Researcher: A serine sits at the heart of this site on the cytochrome c domain-containing protein from Elusimicrobia bacterium CG1_02_56_21.

The target sequence is: MIKRTAAISGILLLCGQAMPSFAAEASRNYKSLCVSCHGKDAKGVPAMTKVFKVAPSEMDLTSEEVQAKADADLAKAIHDGKGKMPAFKNKLSDKQIAELVKFVKTPGAAQKP

The starting 65-residue minibinder is: MLEKLIEEFFELMDEKVKQGNPAYIAQGKPAKEAKKKYKKNGVKALSKDEIAFILYLLEVLRENQ

The two are predicted to dock like this:
């Protein structure tokens, strides 16, 4: 065999087993619980900001204002709610909330399937 | 037809609010206000923003069934 890299082909089989556990769960939870107000791109939904009569920046999770907040402050907002945003403490564990914060602070993650 | 979409939204939204999702419960108040307007005077009673709200949420509700 002219290619000792035949073992590399076997490594490709292992790549098919990759299943992200918490990242996939955070994406799923964002889609089911957050998208209705924050949008698939996390930039907010203009119709929601107008119906709730809030500033667009309040629903834009990609804004500098939101991205500059400490992770604990974002987690508290998800846990306890804030203004028109409801509390999720009875729907999500603290770990799931922390993973959602990580998801929101990861550039481009909200647009991934 | 826009009226069919609006009516489907009200049906699906009522169902989702009963399931206890906090996001849909929060959206239930403006949804009920829009429903009252719609029942009274039809689609012309709804503002452009209310129609956009309904259509966006309908899309989300269909995807999350």
């Amino acid at each position: 065999m002219i290619k000792r890299t035949a073992a590399i082909s076997g490594i490709l089989l292992l790549c098919g087993q990759a299943m992200p556990s918490f990242a996939a769960e955070a994406s799923r939870n964002y889609k089911s619980l957050c998208v209705s107000c924050h949008g698939k791109d996390a930039k907010g939904v203009p119709a929601m900001t107008k119906v709730f009569k809030v500033a667009p920046s309040e629903m834009d999770l990609t804004s500098e204002e939101v991205q500059a907040k400490a992770d604990a402050d974002l987690a508290k907002a998800i846990h306890d709610g804030k203004g028109k945003m409801p509390a999720f403490k009875n729907k999500l564990s603290d770990k799931q909330i922390a993973e959602l914060v990580k998801f929101v602070k990861t550039p481009g993650a909200a647009q991934k399937p | 037809m826009l009226e069919k979409l609006i009516e489907e939204f009200f049906e699906l939204m009522d169902e989702k609010v009963k399931q206890g999702n906090p996001a849909y419960i929060a959206q239930g108040k403006p949804a009920k206000e829009a429903k009252k307007k719609y029942k009274k005077n039809g689609v012309k009673a709804l503002s452009k923003d209310e129609i956009a709200f309904i259509l966006y949420l309908l899309e989300v509700l269909r995807e999350n069934q």

How do they meet?

Modeller: That serine, target S36, touches binder helices 2 and 3. Helix 2 also covers target F52 and P86, while helix 3 runs past M48, V35 and K40. All structures and outcomes here are computed predictions, unverified by measurement.

Researcher: Binder A23 grazes target L33, S36, P86 and F88, and binder F53 rests on target M48 and V51. Is A23W/F53W a predicted improvement?

Modeller: No, it's a step backward. The mutant has no reliable docking position. Either tryptophan may be too bulky, but their effects can't be separated.

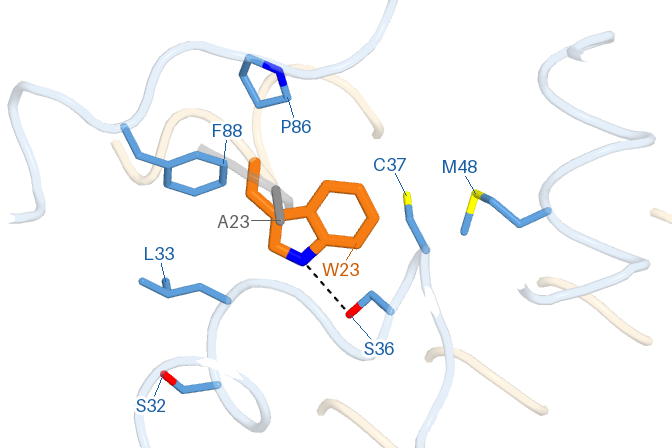
A23W is shown with the old side chain gray, the new one orange, and target residues including L33, S36, P86 and F88 blue. Only one of the repeated predictions is pictured each time, with dashes for its possible hydrogen bonds; some don't hold up in repeat predictions, and the text doesn't count them.

Researcher: Binder A26 touches target P86. Is predicted binding up, down or flat after A26T?

Modeller: Up, so this mutant becomes the parent sequence, the base for further mutations. Threonine keeps that contact and reaches target F52, probably filling a small gap.

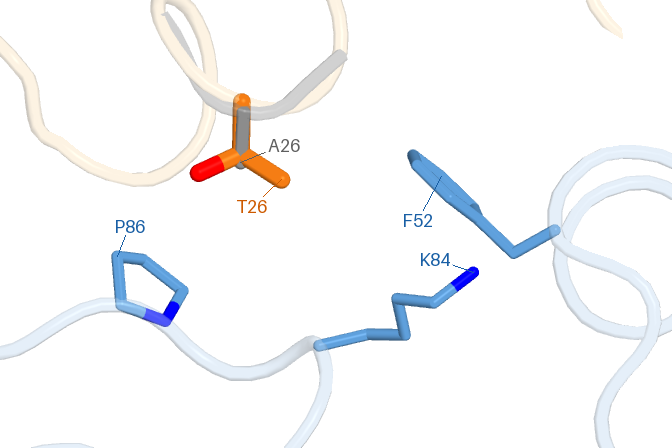
A26T is shown with target F52, K84 and P86.

Researcher: Binder Q27 hydrogen-bonds to the backbone and side chain of target S36 and touches C37 and F52. Is Q27Y tolerated without loss of predicted affinity?

Modeller: No, much of it is lost. Tyrosine lies against target C37, M48 and F52 without those hydrogen bonds, and its ring may crowd the interface.

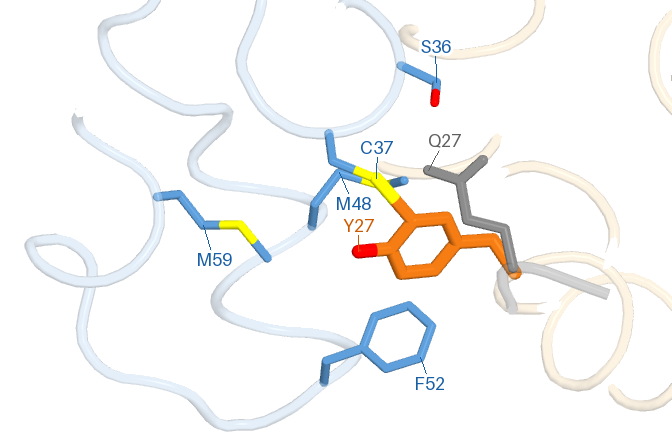
Q27Y is shown with target S36, C37, M48 and F52.

Researcher: Binder L57 sits against target S36 and M48. Assume L57F is introduced. Is binding predicted to drop?

Modeller: Yes, sharply. No convincing bound arrangement emerges, suggesting that a rigid ring can't fit where leucine does.

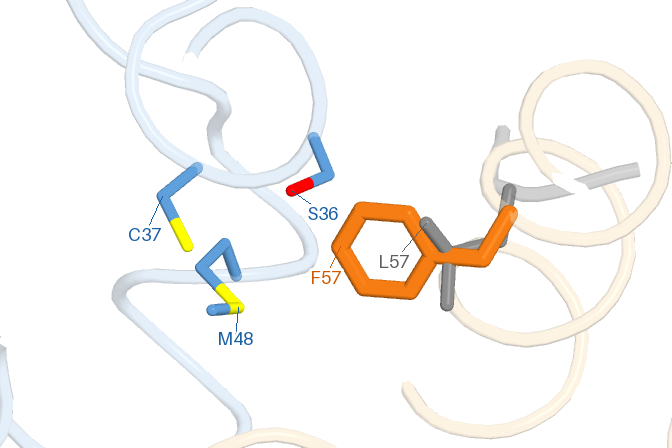
L57F is shown with target S36, C37 and M48.

Researcher: Binder A52 only brushes target A47. Is A52D neutral for predicted binding?

Modeller: Yes, neutral, and it isn't kept. Aspartate makes the same faint contact, so its charge probably stays in water.

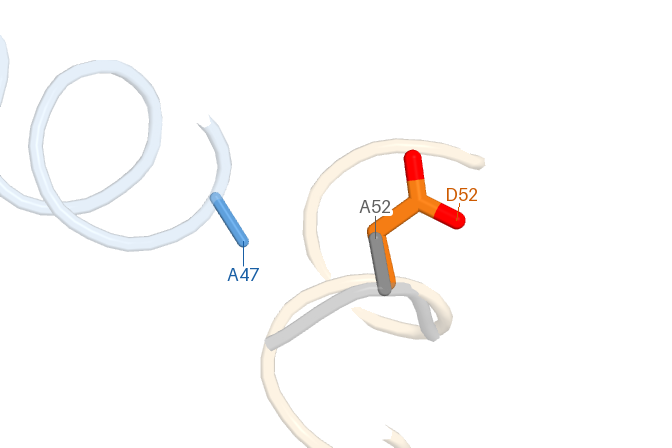
A52D is shown with target A47.

Researcher: Binder E63 forms a salt bridge with target K40. Is E63W expected to improve on the parent sequence?

Modeller: Yes, and it's carried forward. Tryptophan lies against target K31, V35 and K40, with a backbone hydrogen bond to K31. Lysines have long hydrocarbon stems, and covering them may be worth more than an exposed charge pair.

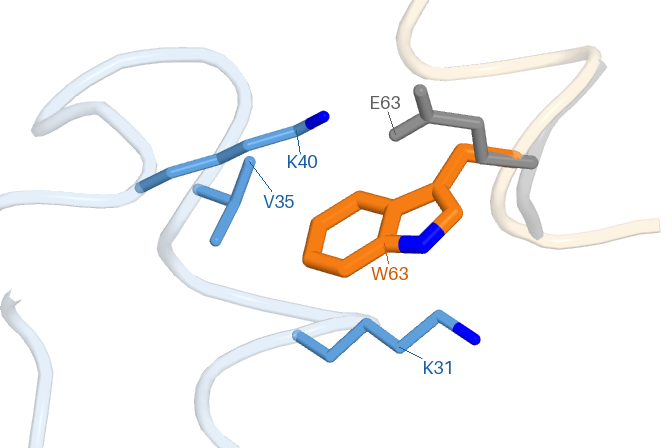
E63W is shown with target K31, V35 and K40.

Researcher: Binder V60 nestles against target V35 and S36. Up, down or flat for modelled binding after V60L?

Modeller: Far down. Leucine keeps both contacts, but binder E59 loses its salt bridge to target K40, binder W63 leaves target V35, and binder N64 loses its hydrogen bond to target K31. The longer side chain may prop this end of the helix away.

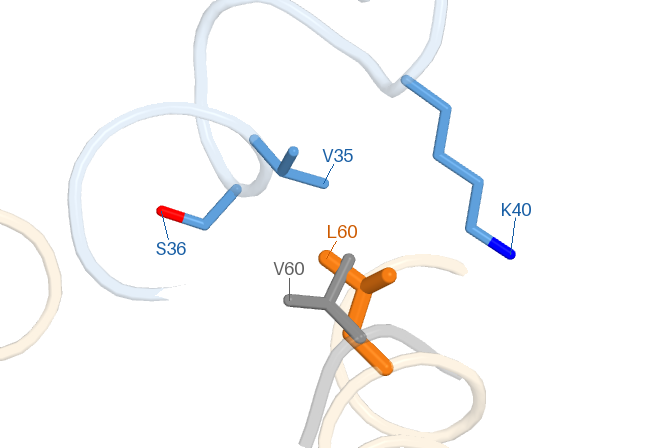
V60L is shown with target V35, S36 and K40.

Researcher: Binder N21, in a loop, hydrogen-bonds to the backbone of target S32, and nearby binder A23 makes only glancing contacts. Is N21D/A23D tolerated?

Modeller: No, predicted affinity falls steeply. Both aspartates form salt bridges with target K91, but the S32 bond goes, binder P22 leaves target P86 and F88, and binder Q27 loses its bond to the target S36 backbone. Together, the charges may pull helix 2 out of place.

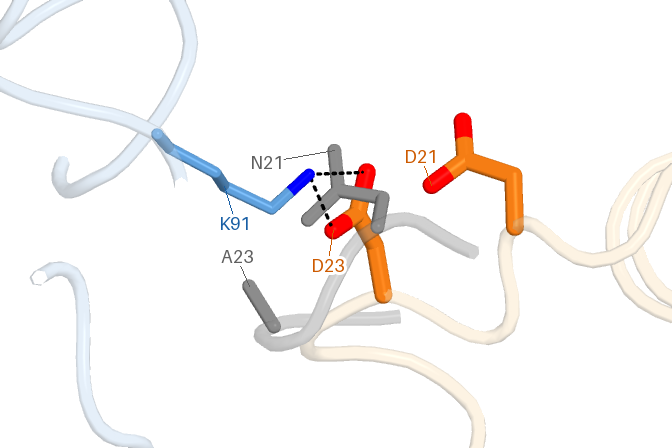
N21D/A23D is shown with target K91, the old binder laid onto the new pose.

Researcher: Binder E59 pairs its charge with target K40. Suppose E59L goes in. Is binding predicted to drop?

Modeller: No, it's predicted to stay level, and the parent sequence stands. Leucine makes no lasting target contact, so the salt bridge seems to add little.

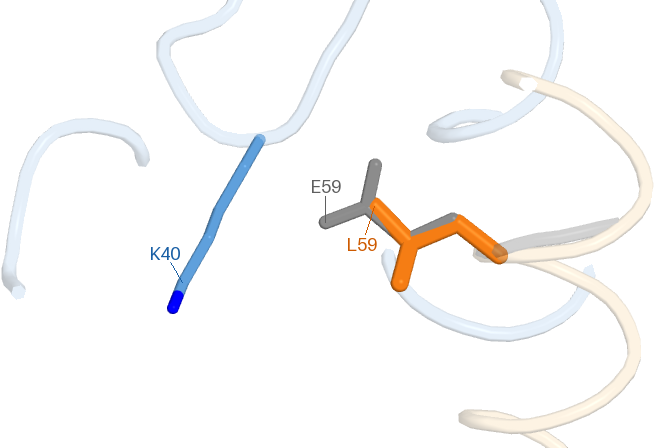
E59L is shown with target K40.

Researcher: Binder Y24, on helix 2, leans on target S36. Is Y24Q a neutral change?

Modeller: No, it's predicted to be highly detrimental. The mutant can't be placed reliably on the target. The ring may supply packing that flexible, polar glutamine can't.

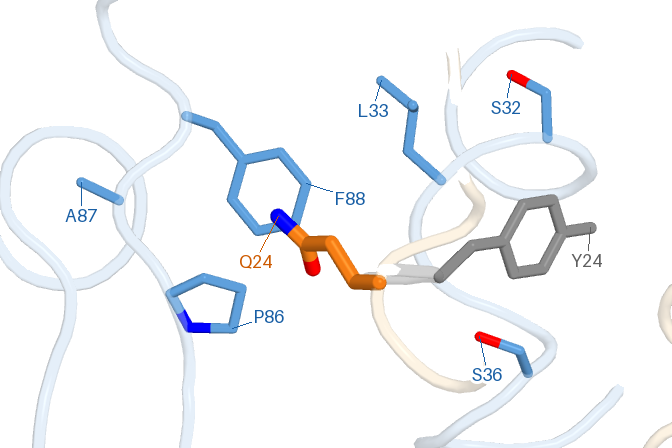
Y24Q is laid onto the earlier design's pose, with target S32, L33, S36 and P86 to F88.

Researcher: Binder F53 covers target M48 and V51. Is F53G a predicted improvement?

Modeller: No, a step backward. Glycine only skims target A47 and M48. Binder A23 and T26 gain contacts, while binder N21 and Q27 lose hydrogen bonds. Removing the hydrophobic ring probably lets the binder shift.

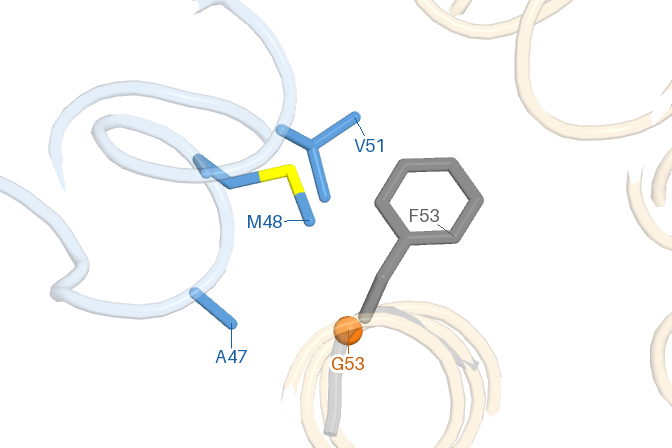
F53G is shown with target A47, M48 and V51.

Researcher: Binder A34, on helix 2, has no stable contact with the target. Is predicted binding up, down or flat after A34I?

Modeller: Up, and it joins the parent sequence. Isoleucine has no stable target contact either, so the contacts don't explain the gain.

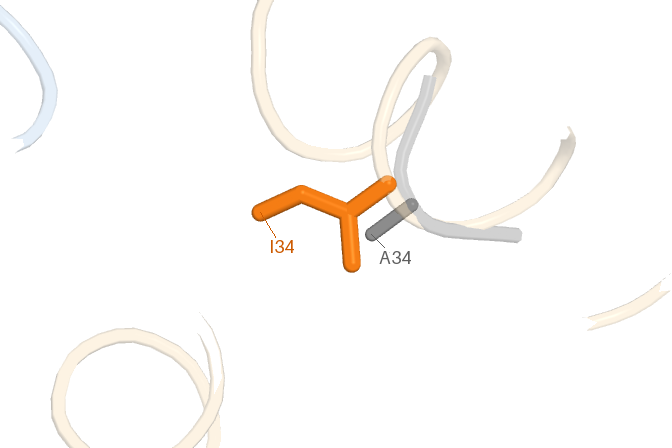
A34I is shown with no target residue close enough to draw.

Researcher: Binder Y56 hydrogen-bonds to the backbone of target V35 and presses on S36, V45 and M48. Is Y56H tolerated?

Modeller: No, predicted affinity suffers badly. Histidine still touches target V45 and M48 but bonds to the S36 backbone instead, and binder Y24 and Q27 lose their packing against that serine. The shorter side chain probably can't reach tyrosine's bonding partner.

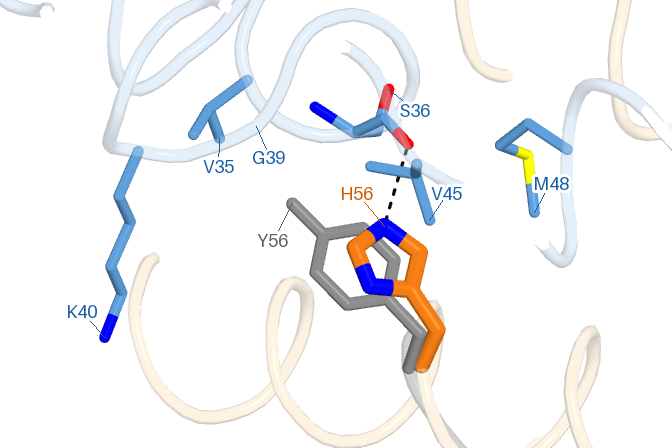
Y56H is shown with target V35, S36, V45 and M48.

Researcher: Binder A45 lies in a loop with no regular target partner. With A45G, is binding predicted to drop?

Modeller: No, it's predicted to hold level, and alanine stays. Glycine finds no partner either, and any added flexibility seems harmless.

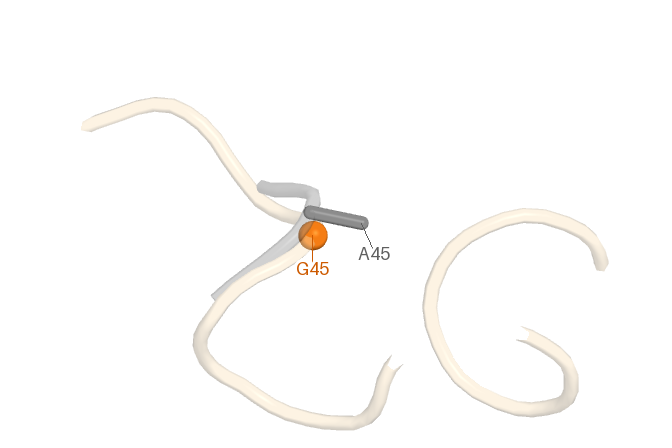
A45G is shown with no target residue in drawing range.

Researcher: Binder M13, on helix 1, has no steady hold on the target, while binder Q27 bonds to target S36 and touches C37 and F52. Is M13L/Q27A neutral?

Modeller: No, it's predicted to be beneficial, and both mutations are kept. Leucine gains no target contact, and alanine just brushes target F52. Neither can take the credit alone, but glutamine's hydrogen bonds are dispensable in this pairing, which suggests bulk is the trouble with Q27Y.

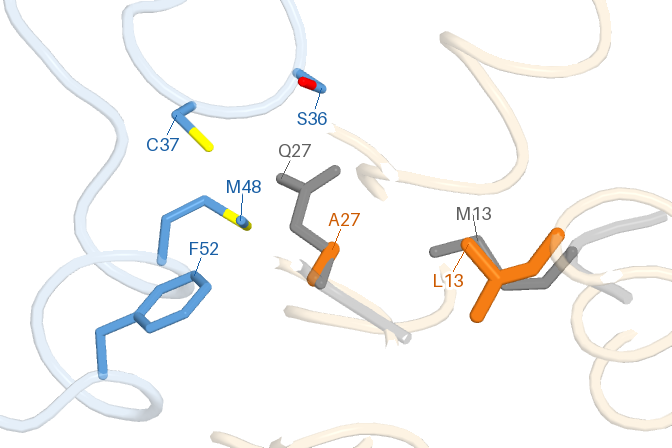
M13L/Q27A is shown with target S36, C37, M48 and F52.

Researcher: Binder K44 is a loop residue without lasting target contact. Is K44E expected to improve binding?

Modeller: No, it's on par and isn't kept. Glutamate doesn't engage the target either, so charge here probably matters little.

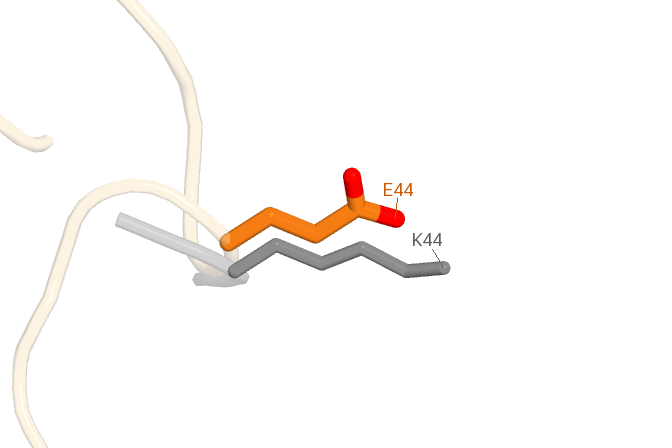
K44E is shown with no target residue near enough to draw.

Researcher: Binder A23 still grazes target L33, S36, P86 and F88. Up, down or flat for predicted binding after A23G?

Modeller: Down. Glycine grazes the same residues, but binder V60 loses contact with target S36. Alanine favors a helix more than glycine does, so it may steady the start of helix 2.

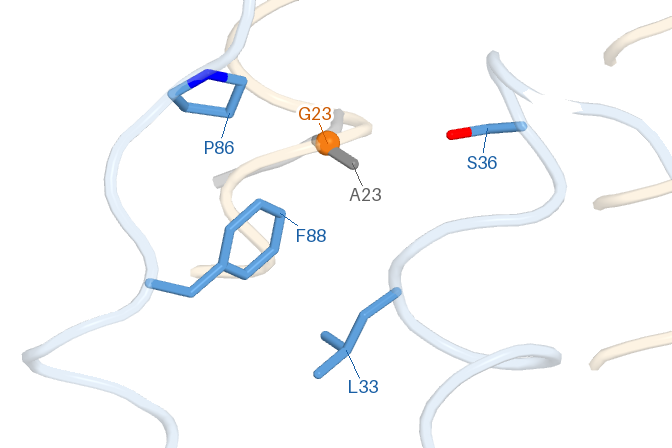
A23G is shown with target L33, S36, P86 and F88.

Researcher: Binder W63 now covers target K31, V35, K40 and P113, with its backbone bond to K31. Is W63E tolerated?

Modeller: No, predicted affinity is lost. Glutamate regains the salt bridge to target K40 but gives up the ring's contacts, and binder V60 slips off target S36. Broad packing again seems to outweigh the charge pair.

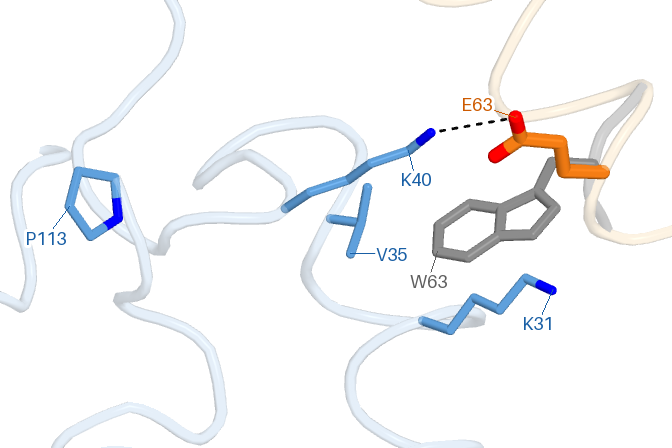
W63E is shown with target K31, V35, K40 and P113.

Researcher: Which design comes out best overall?

Modeller: The one carrying M13L/A26T/Q27A/A34I/E63W. It's predicted to bind far better than the start, with a confidently modelled interface.

Its sequence is: MLEKLIEEFFELLDEKVKQGNPAYITAGKPAKEIKKKYKKNGVKALSKDEIAFILYLLEVLRWNQ

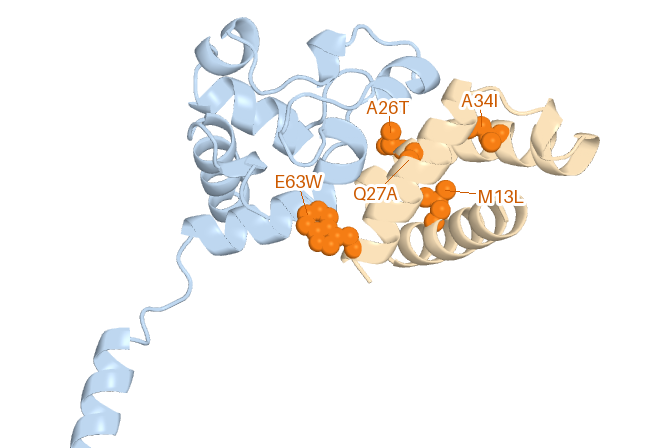
The final complex is shown with the target pale blue, the binder pale orange, and side chains that differ from the start as orange spheres.

Researcher: So what does this target want from a binder?

Modeller: The predictions favor closely fitted, largely hydrophobic packing around target S36. On binder helix 3, that means F53's ring over target M48 and V51, Y56's long reach to the target V35 backbone, aliphatic side chains no larger than binder L57 and V60, and W63's broad ring across target K31, V35 and K40.

On binder helix 2, they favor alanine at 23, the aromatic Y24, and threonine at 26 between target F52 and P86. Alanine suits position 27, at least alongside M13L, and binder I34 helps for unclear reasons. Binder N21 and N64 hydrogen-bond to the target backbone at the edges.

They disfavor extra bulk at binder positions 27, 57 and 60, glycine at 23 or 53, shorter polar replacements for Y24 and Y56, and paired aspartates at 21 and 23. Mutations at 44, 45, 52 and 59 make little predicted difference, and trading packing for salt bridges is expected to cost affinity.